User: What surface does this antibody Fv cover on its target, a zinc-finger domain-containing transcription factor protein from the Asgard group?

Target: MSFKEIDIPSHVRSYQGYPQLIENEGCPRCNSLMLSVDIKSFKTGNLTFGATCSNCGLFFYVKEDERARKLIFEYEK

Starting Fv: VH: QVQLVQSGAEVKKPGASVKVSCKASGYNFTIYVINWVRQAPGQGLEWMGLIAPRVGTANYAQKLQGRVTMTTDTSTSTAYMELRSLRSDDTAVYYCARASDEDFEIYWGQGTLVTVSS VL: DIQMTQSPSSLSASVGDRVTITCKASQNIRNGLGWYQQKPGKAPKRLIYSASNLVSGVPSRFSGSGSGTEFTLTISNLQPEDFATYYCQQLYSRPYTFGQGTKLEIK

Predicted starting complex, target first:
């Protein structure tokens, strides 16, 4: 299991802006920007997105770390 | 070596259902999406949908919504596509396929002919 | 849904020719386009990914170009084994639609 973090910019104040941040970062395995992002869970303190790369077929999770203001990409290489 | 092996050809009557299997080998089944694509005789390719094996989440082409179910069994590395309420225009070769980040090829199953006739 | 329109639907050419196949998307798909070759009785084979990048092992006489809404596949120095049907597919947003195909016949 591999992890990658990106910062949530201060101007992004709701989770509705997170799909665009994820798409702009791109696929962590092949760097393609061709990602489809869907919300998977909003359980309290555990906001999670699923992402698929149409270029290489990778499926991965992106989780919010609300305290750190980070999005954490969780994937297998 | 990445390999997708599909179940054999089927002949069905209108109104029946068909379930095509796609057994994967040679890679970690859970980290690649499986796409399903069909091709009617003499016609072009039609994307049907996809499934992410780890979570079992599928997305379908709108025209097939309500008639198709895609599932996986990760313990056997097998994907399934079930099409219900078959019509004669569902006659096609059905393919499963996986993309690759190593060579950027698409790995296809050998195809499964489903013939729907009265 | 994003519609993909190929042209021409079919063409005939001679060995050694240069041919061009065009694909038009109904909306901007950036570079999210693949090109595929399919021979009778076989599954398709991906030739080009991300609009212009050759898949490993594909002969360099194949090239792709374009971005946004208009894309081309060019085959230079046409060979007998290039007789096939060619498809584009957009990979930008679901459903990942294909073009209707272009049949290339060798004279």
């Amino acid at each position: 299991m591999s992890f990658k973090e990106i910062d949530i910019p201060s101007h992004v104040r709701s989770y509705q802006g997170y799909p665009q941040l994820i798409e702009n970062e791109g696929c962590p395995r092949c760097n393609s920007l061709m990602l489809s992002v869907d919300i998977k869970s909003f359980k309290t303190g555990n906001l999670t997105f699923g992402a698929t790369c149409s270029n290489c077929g990778l499926f991965f999770y992106v989780k919010e770390d609300e305290r750190a203001r980070k999005l954490i990409f969780e994937y297998e290489k | 070596q990445v390999q997708l092996v599909q179940s054999g050809a089927e002949v069905k009557k209108p109104g029946a259902s068909v379930k095509v299997s796609c057994k994967a080998s040679g890679y970690n089944f859970t980290i690649y999406v499986i796409n399903w694509v069909r091709q009617a005789p003499g016609q072009g390719l039609e994307w049907m949908g996809l499934i992410a094996p780890r979570v079992g989440t599928a997305n379908y082409a709108q025209k097939l919504q309500g008639r198709v179910t895609m599932t996986t069994d990760t313990s056997t590395s097998t994907a399934y596509m079930e099409l219900r309420s078959l019509r004669s225009d569902d006659t096609a070769v059905y393919y499963c396929a996986r993309a690759s980040d190593e060579d950027f090829e698409i790995y296809w199953g050998q195809g499964t002919l489903v013939t729907v006739s009265s | 849904d994003i519609q993909m329109t190929q042209s021409p639907s079919s063409l005939s050419a001679s060995v050694g020719d240069r041919v061009t196949i065009t694909c038009k998307a109904s909306q901007n798909i950036r570079n999210g386009l693949g090109w595929y070759q399919q021979k009778p009785g076989k599954a398709p084979k991906r030739l080009i990914y991300s609009a212009s990048n050759l898949v490993s092992g594909v002969p360099s006489r194949f090239s792709g170009s374009g971005s946004g809404t208009e894309f081309t596949l060019t085959i230079s120095n046409l060979q007998p084994e290039d007789f096939a049907t060619y498809y584009c597919q957009q990979l930008y947003s679901r459903p990942y639609t294909f073009g209707q195909g272009t049949k290339l016949e060798i004279k």

Advisor: It covers a strand surface bearing S36, D38, T52, G57, F59 and Y61, plus loop residues including R29, C30, M34, S54 to C56 and E76. Antibody residues are marked HC (heavy chain) or LC (light chain) and numbered sequentially along each; unmarked residues are the target's. All structures and binding effects here are computed, not measured.

Each mutant is compared with the parent, meaning the best design so far.

User: Gain, loss or no change from LC R94S?

Advisor: A predicted loss. LC R94, in CDR-L3, forms a salt bridge with D38. The mutant has no reliable pose, but serine is short and uncharged, so losing that pairing is a likely cause.

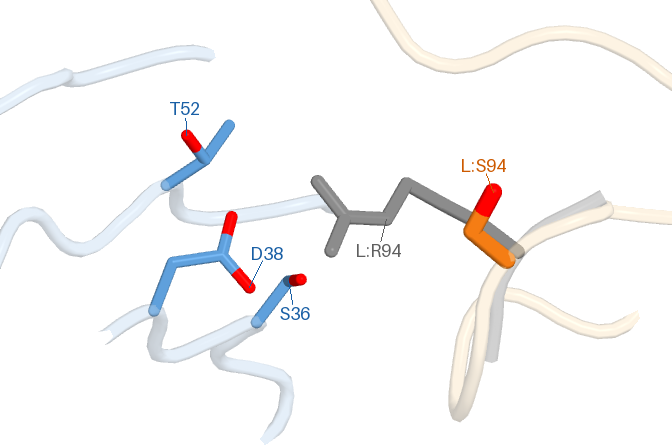
LC R94S near S36, D38 and T52, with the old side chain gray, the new one orange and target residues blue. Here and below, any dashes link polar atoms that lie close in one sampled model; some don't hold up in repeat predictions, and the text doesn't count them.

User: Is LC Y96I an improvement or a regression?

Advisor: A predicted regression. This CDR-L3 tyrosine hydrogen-bonds to S36 and rests against S54. The mutant's placement is uncertain, though isoleucine offers neither the hydroxyl nor the flat ring.

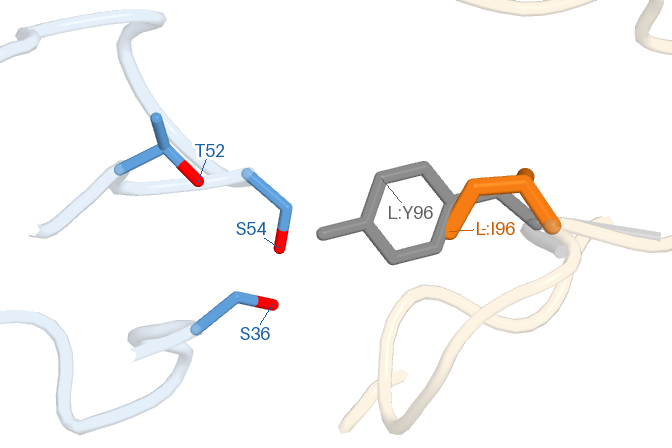
LC Y96I laid onto the parent's pose, with S36, T52 and S54.

User: HC F104R: keep or toss?

Advisor: Toss; modelled binding worsens. HC F104, in CDR-H3, lies against C30. No dependable structure emerges, but a charged side chain plausibly suits that nonpolar contact poorly.

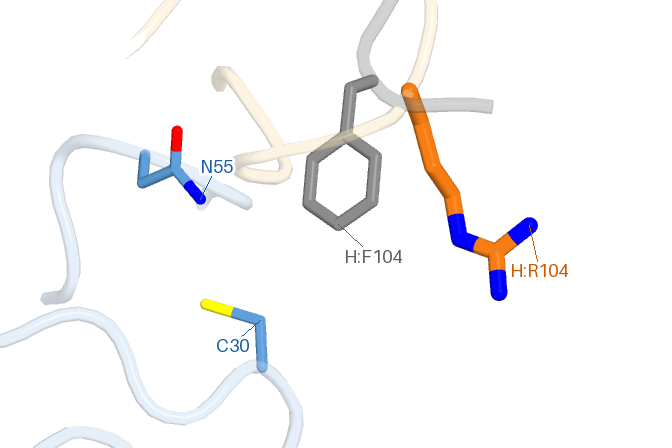
HC F104R laid onto the parent's pose, with C30 and N55.

User: Does binding go up, down or stay flat with HC S100I?

Advisor: Down, in the prediction. This CDR-H3 serine only grazes N55 and C56. Isoleucine might crowd the loop, although the mutant cannot be placed well enough to tell.

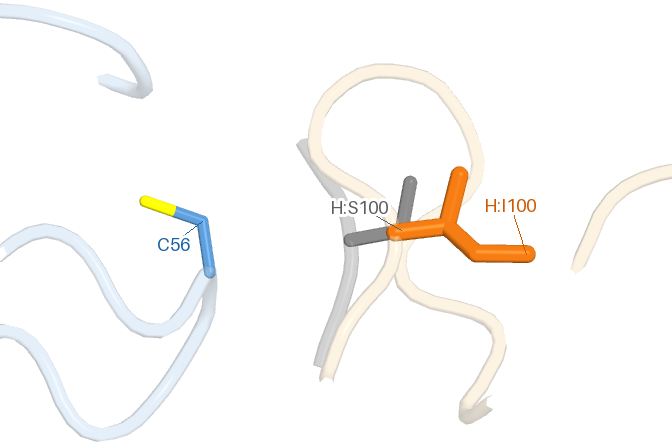
HC S100I laid onto the parent's pose, beside C56.

User: What is the effect of LC G32I?

Advisor: Negative, as computed. The glycine, in CDR-L1, just brushes M34. The mutant's binding geometry is unresolved; there may be too little room for a branched side chain.

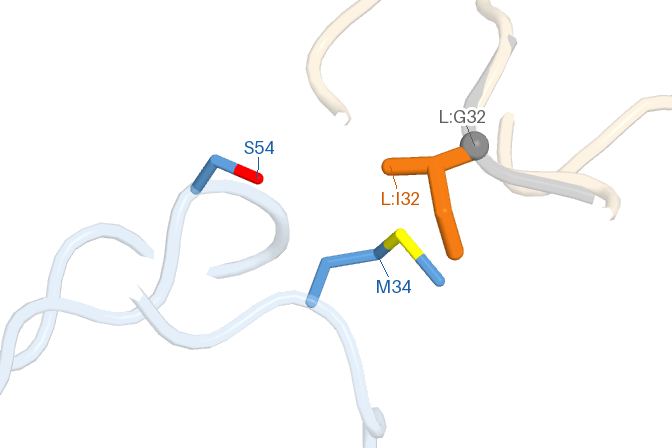
LC G32I laid onto the parent's pose, with M34 and S54.

User: Would the antibody bind better or worse after HC S100V?

Advisor: Worse, according to the model, and again without a trustworthy pose. Valine is smaller than isoleucine but still branches near the backbone, which may be awkward beside N55 and C56.

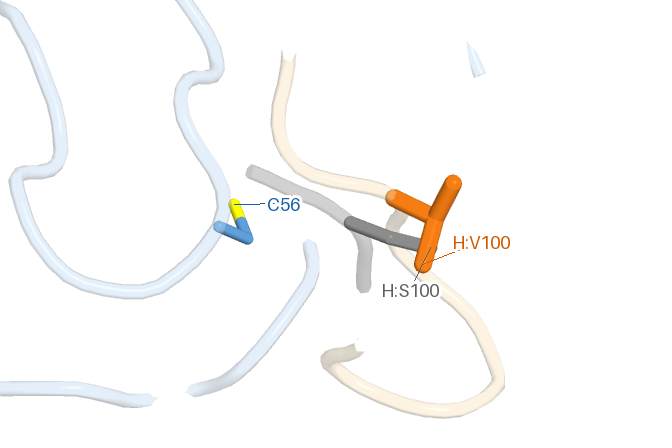
HC S100V beside C56.

User: Does HC A99V bring a gain, a loss or no change?

Advisor: An expected loss. In CDR-H3, the methyl group of HC A99 already meets C56. Two more carbons could overfill that space, but the modelled complex is too uncertain to confirm it.

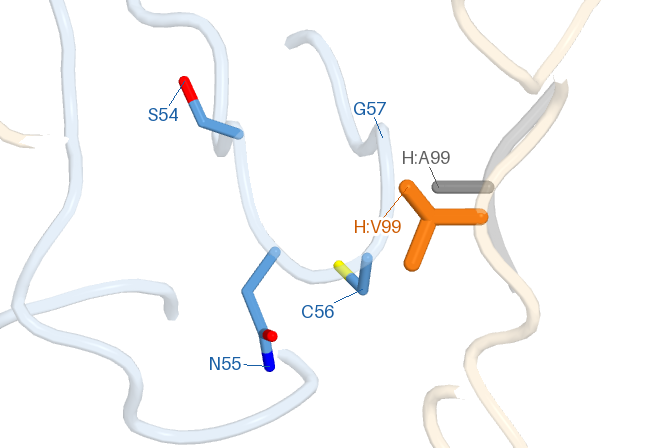
HC A99V with S54, N55, C56 and G57.

User: Is HC S100D an advance on the parent or a step back?

Advisor: A predicted step back, with no convincing pose. Aspartate fails to improve on serine's light touch with N55 and C56, just as the nonpolar replacements do, so size may matter more than polarity.

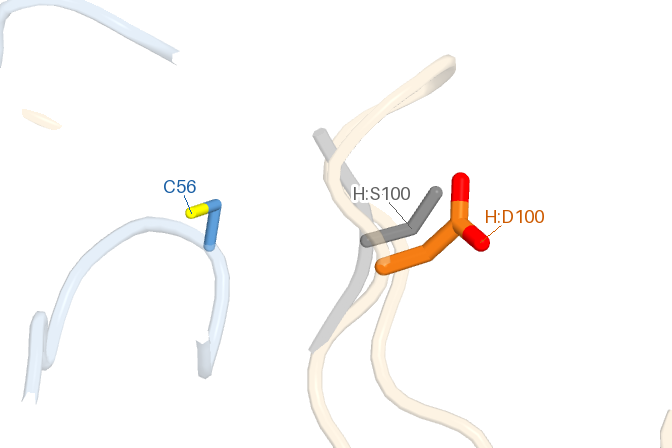
HC S100D beside C56.

User: Keep or toss HC D101S?

Advisor: Keep; predicted binding improves, and this becomes the parent. The CDR-H3 aspartate lies against R29 and C56 and forms a salt bridge with R29. Serine retains the C56 contact and hydrogen-bonds to R29, while neighboring HC E102 takes over the salt bridge. HC Y32 also gains contact with L58. One acidic residue may be enough here, with serine letting the loop settle better.

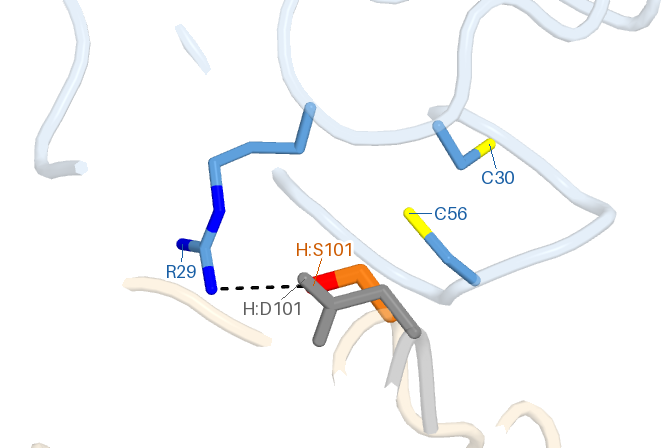
HC D101S with R29, C30 and C56.

User: Up, down or flat for HC A52I?

Advisor: Up, by a large predicted margin, making this the new parent. In CDR-H2, alanine touches only F59, whereas isoleucine reaches D38, T52 and F59. HC V55 gains contact with I39, and LC R94 a hydrogen bond to T52. Filling this space on the strands apparently outweighs the contacts given up: HC V33 with G57, HC V55 with Y61, and the hydrogen bond from HC T57 to K40.

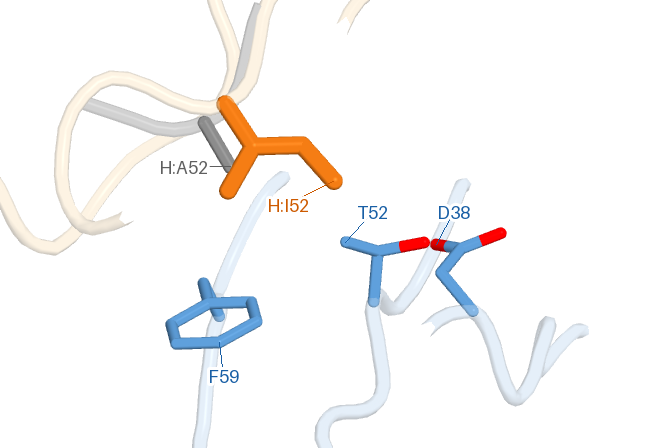
HC A52I with D38, T52 and F59.

User: What is the effect of HC S100H?

Advisor: Negative, by prediction. In the current parent, HC S100 makes a backbone-to-backbone hydrogen bond with C56. Histidine loses it and scarcely reaches C56. Like the other larger replacements, it may keep the loop from approaching closely.

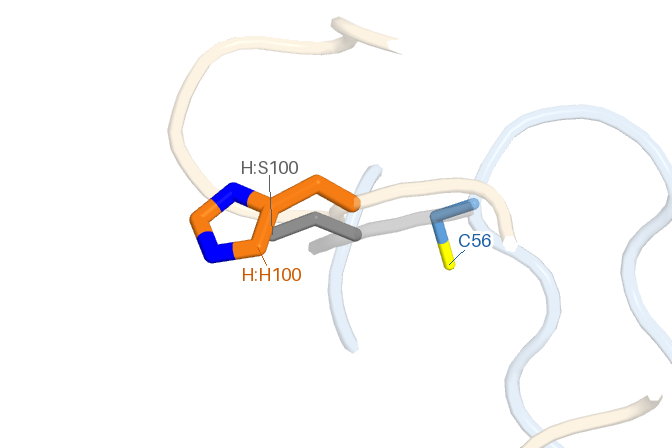
HC S100H beside C56.

User: Better or worse with HC Y32L?

Advisor: Worse, the model suggests. Leucine preserves this CDR-H1 tyrosine's contacts with G57 and L58, and HC V33 regains G57, so local contacts don't explain it. Farther away, HC V55 leaves I39 and LC R94 loses its salt bridge with D38, hinting that the ring helps position the whole Fv.

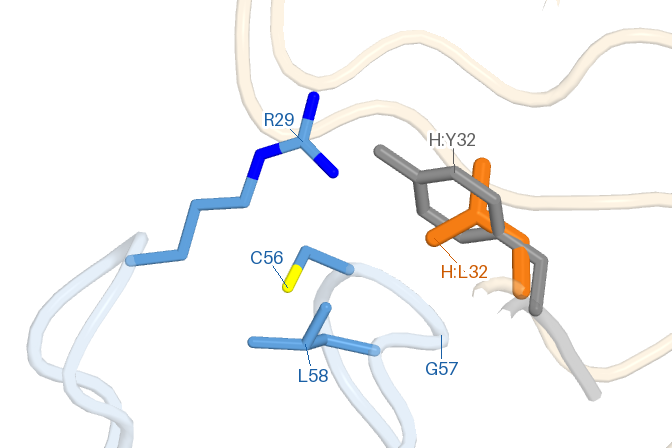
HC Y32L with R29, C56, G57 and L58.

User: Is LC G32D a gain, a loss or neither?

Advisor: A large predicted loss. Aspartate presses on M34, which glycine only skims, and LC Y92 loses its own contact with M34. A carboxylate is probably a poor substitute for an aromatic ring against methionine.

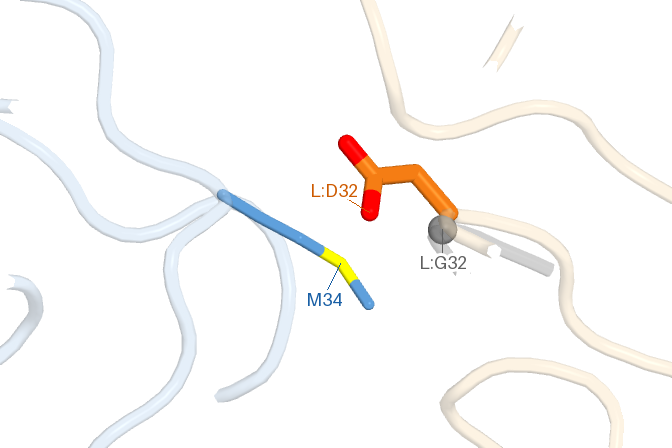
LC G32D beside M34.

User: Improvement or regression with HC I52K?

Advisor: A large computed regression. Lysine still touches F59 and forms a salt bridge with D38, but it gives up T52 and sits near the like charge of K40. The HC V55 contact with I39 disappears, and LC R94 hydrogen-bonds to S36 instead of T52. The new charge pair seems unable to make up for isoleucine's fit.

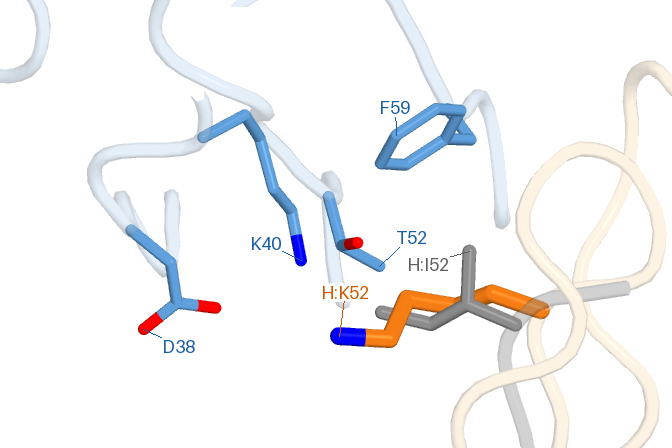
HC I52K with D38, K40, T52 and F59.

User: Should HC S101G be kept or tossed?

Advisor: Tossed; binding is expected to weaken. Glycine makes a backbone hydrogen bond with C56, but loses serine's hydrogen bond to R29 and its packing against both residues. Serine's advantage over aspartate thus seems to involve more than being smaller.

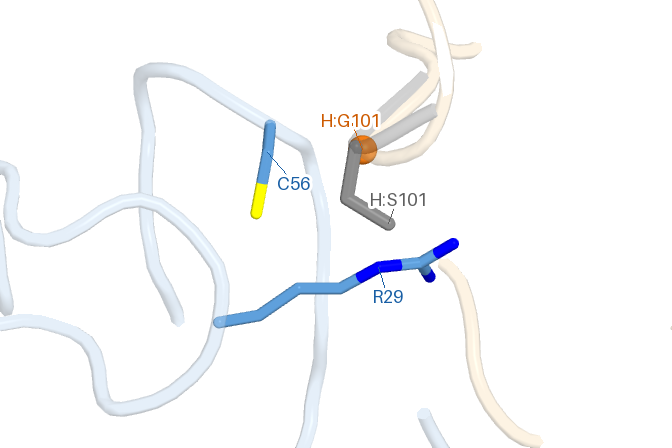
HC S101G with R29 and C56.

User: Does HC I52S send binding up, down or nowhere?

Advisor: Sharply down, as modelled. Serine hardly reaches F59 and loses D38 and T52. As with lysine, HC V55 leaves I39 and LC R94 switches from T52 to S36. With alanine also trailing isoleucine, the position appears to need nonpolar bulk.

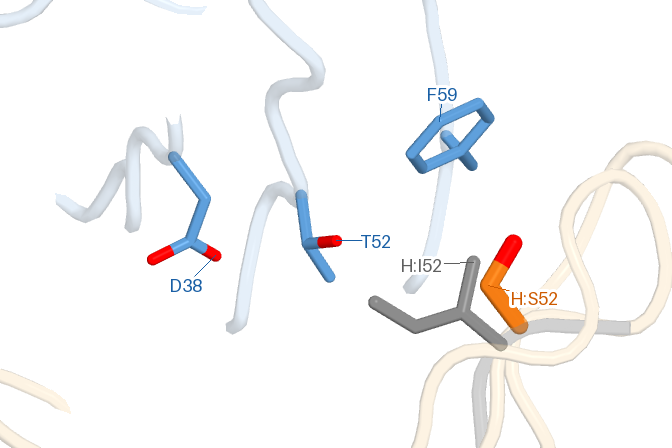
HC I52S with D38, T52 and F59.

User: How does HC V33A affect binding?

Advisor: Negatively, in the model. Alanine keeps this CDR-H1 position's backbone hydrogen bond with G57 but lacks valine's contact with T52. HC I52 and LC R94 lose T52 as well, suggesting that valine supports the whole cluster around it.

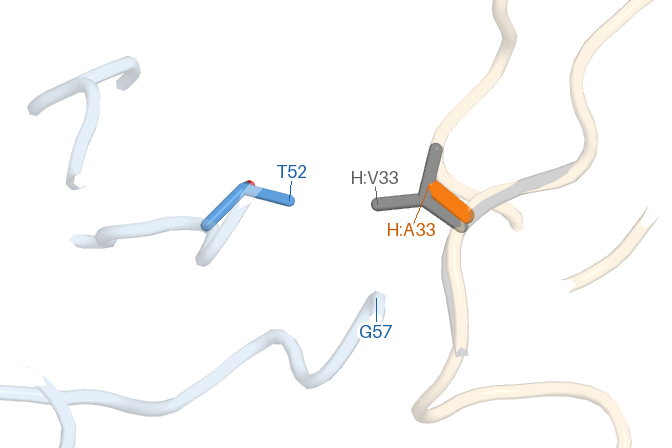
HC V33A with T52 and G57.

User: Would LC G32S bind better or worse?

Advisor: Worse, by prediction. Serine makes fuller contact with M34 than glycine does, and LC L91 joins it, but LC Y92 loses M34, as it does with aspartate. Even a small side chain seems to disturb that arrangement.

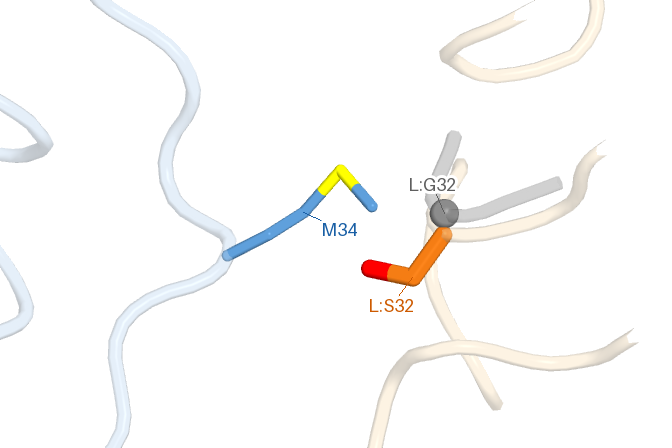
LC G32S beside M34.

User: Which design comes out best overall?

Advisor: The one carrying HC D101S and HC A52I. It is predicted to bind far better than the starting Fv, and its modelled interface has moderate confidence.

Final Fv: VH: QVQLVQSGAEVKKPGASVKVSCKASGYNFTIYVINWVRQAPGQGLEWMGLIIPRVGTANYAQKLQGRVTMTTDTSTSTAYMELRSLRSDDTAVYYCARASSEDFEIYWGQGTLVTVSS VL: DIQMTQSPSSLSASVGDRVTITCKASQNIRNGLGWYQQKPGKAPKRLIYSASNLVSGVPSRFSGSGSGTEFTLTISNLQPEDFATYYCQQLYSRPYTFGQGTKLEIK

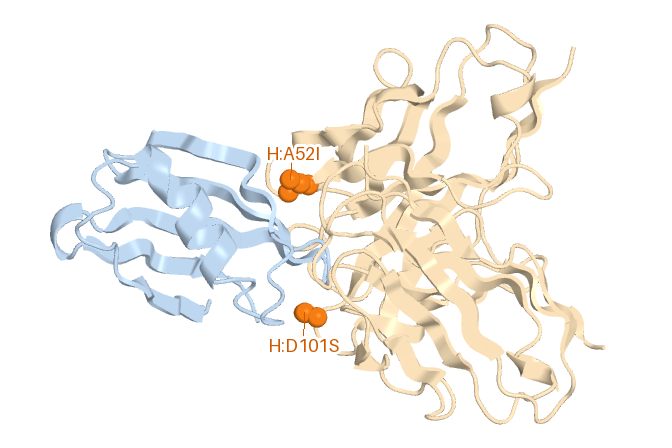
The whole final complex, with the target pale blue, the binder pale orange and the side chains that differ from the start as orange spheres.

User: What does this target want from a binder?

Advisor: The predictions favor branched, nonpolar side chains over the strands: HC I52 against D38, T52 and F59, supported by HC V33. Nearby, they favor a positive partner for D38, supplied by LC R94.

Along the stretch from S54 to L58, they favor close approach, with backbone hydrogen bonds from HC S100 to C56 and HC V33 to G57, and small side chains at HC positions 99 to 101. R29 is best served by the hydroxyl of HC S101 and the charge of HC E102. Aromatic residues fare better than the replacements tried at HC Y32 against G57 and L58, HC F104 against C30, and LC Y96 against S54. Keeping LC G32 appears to leave room for LC Y92 to meet M34.

The predictions disfavor enlarging HC A99, HC S100 or LC G32, trimming HC V33 or HC S101, and putting a small or charged residue at HC position 52, even one that gains a salt bridge.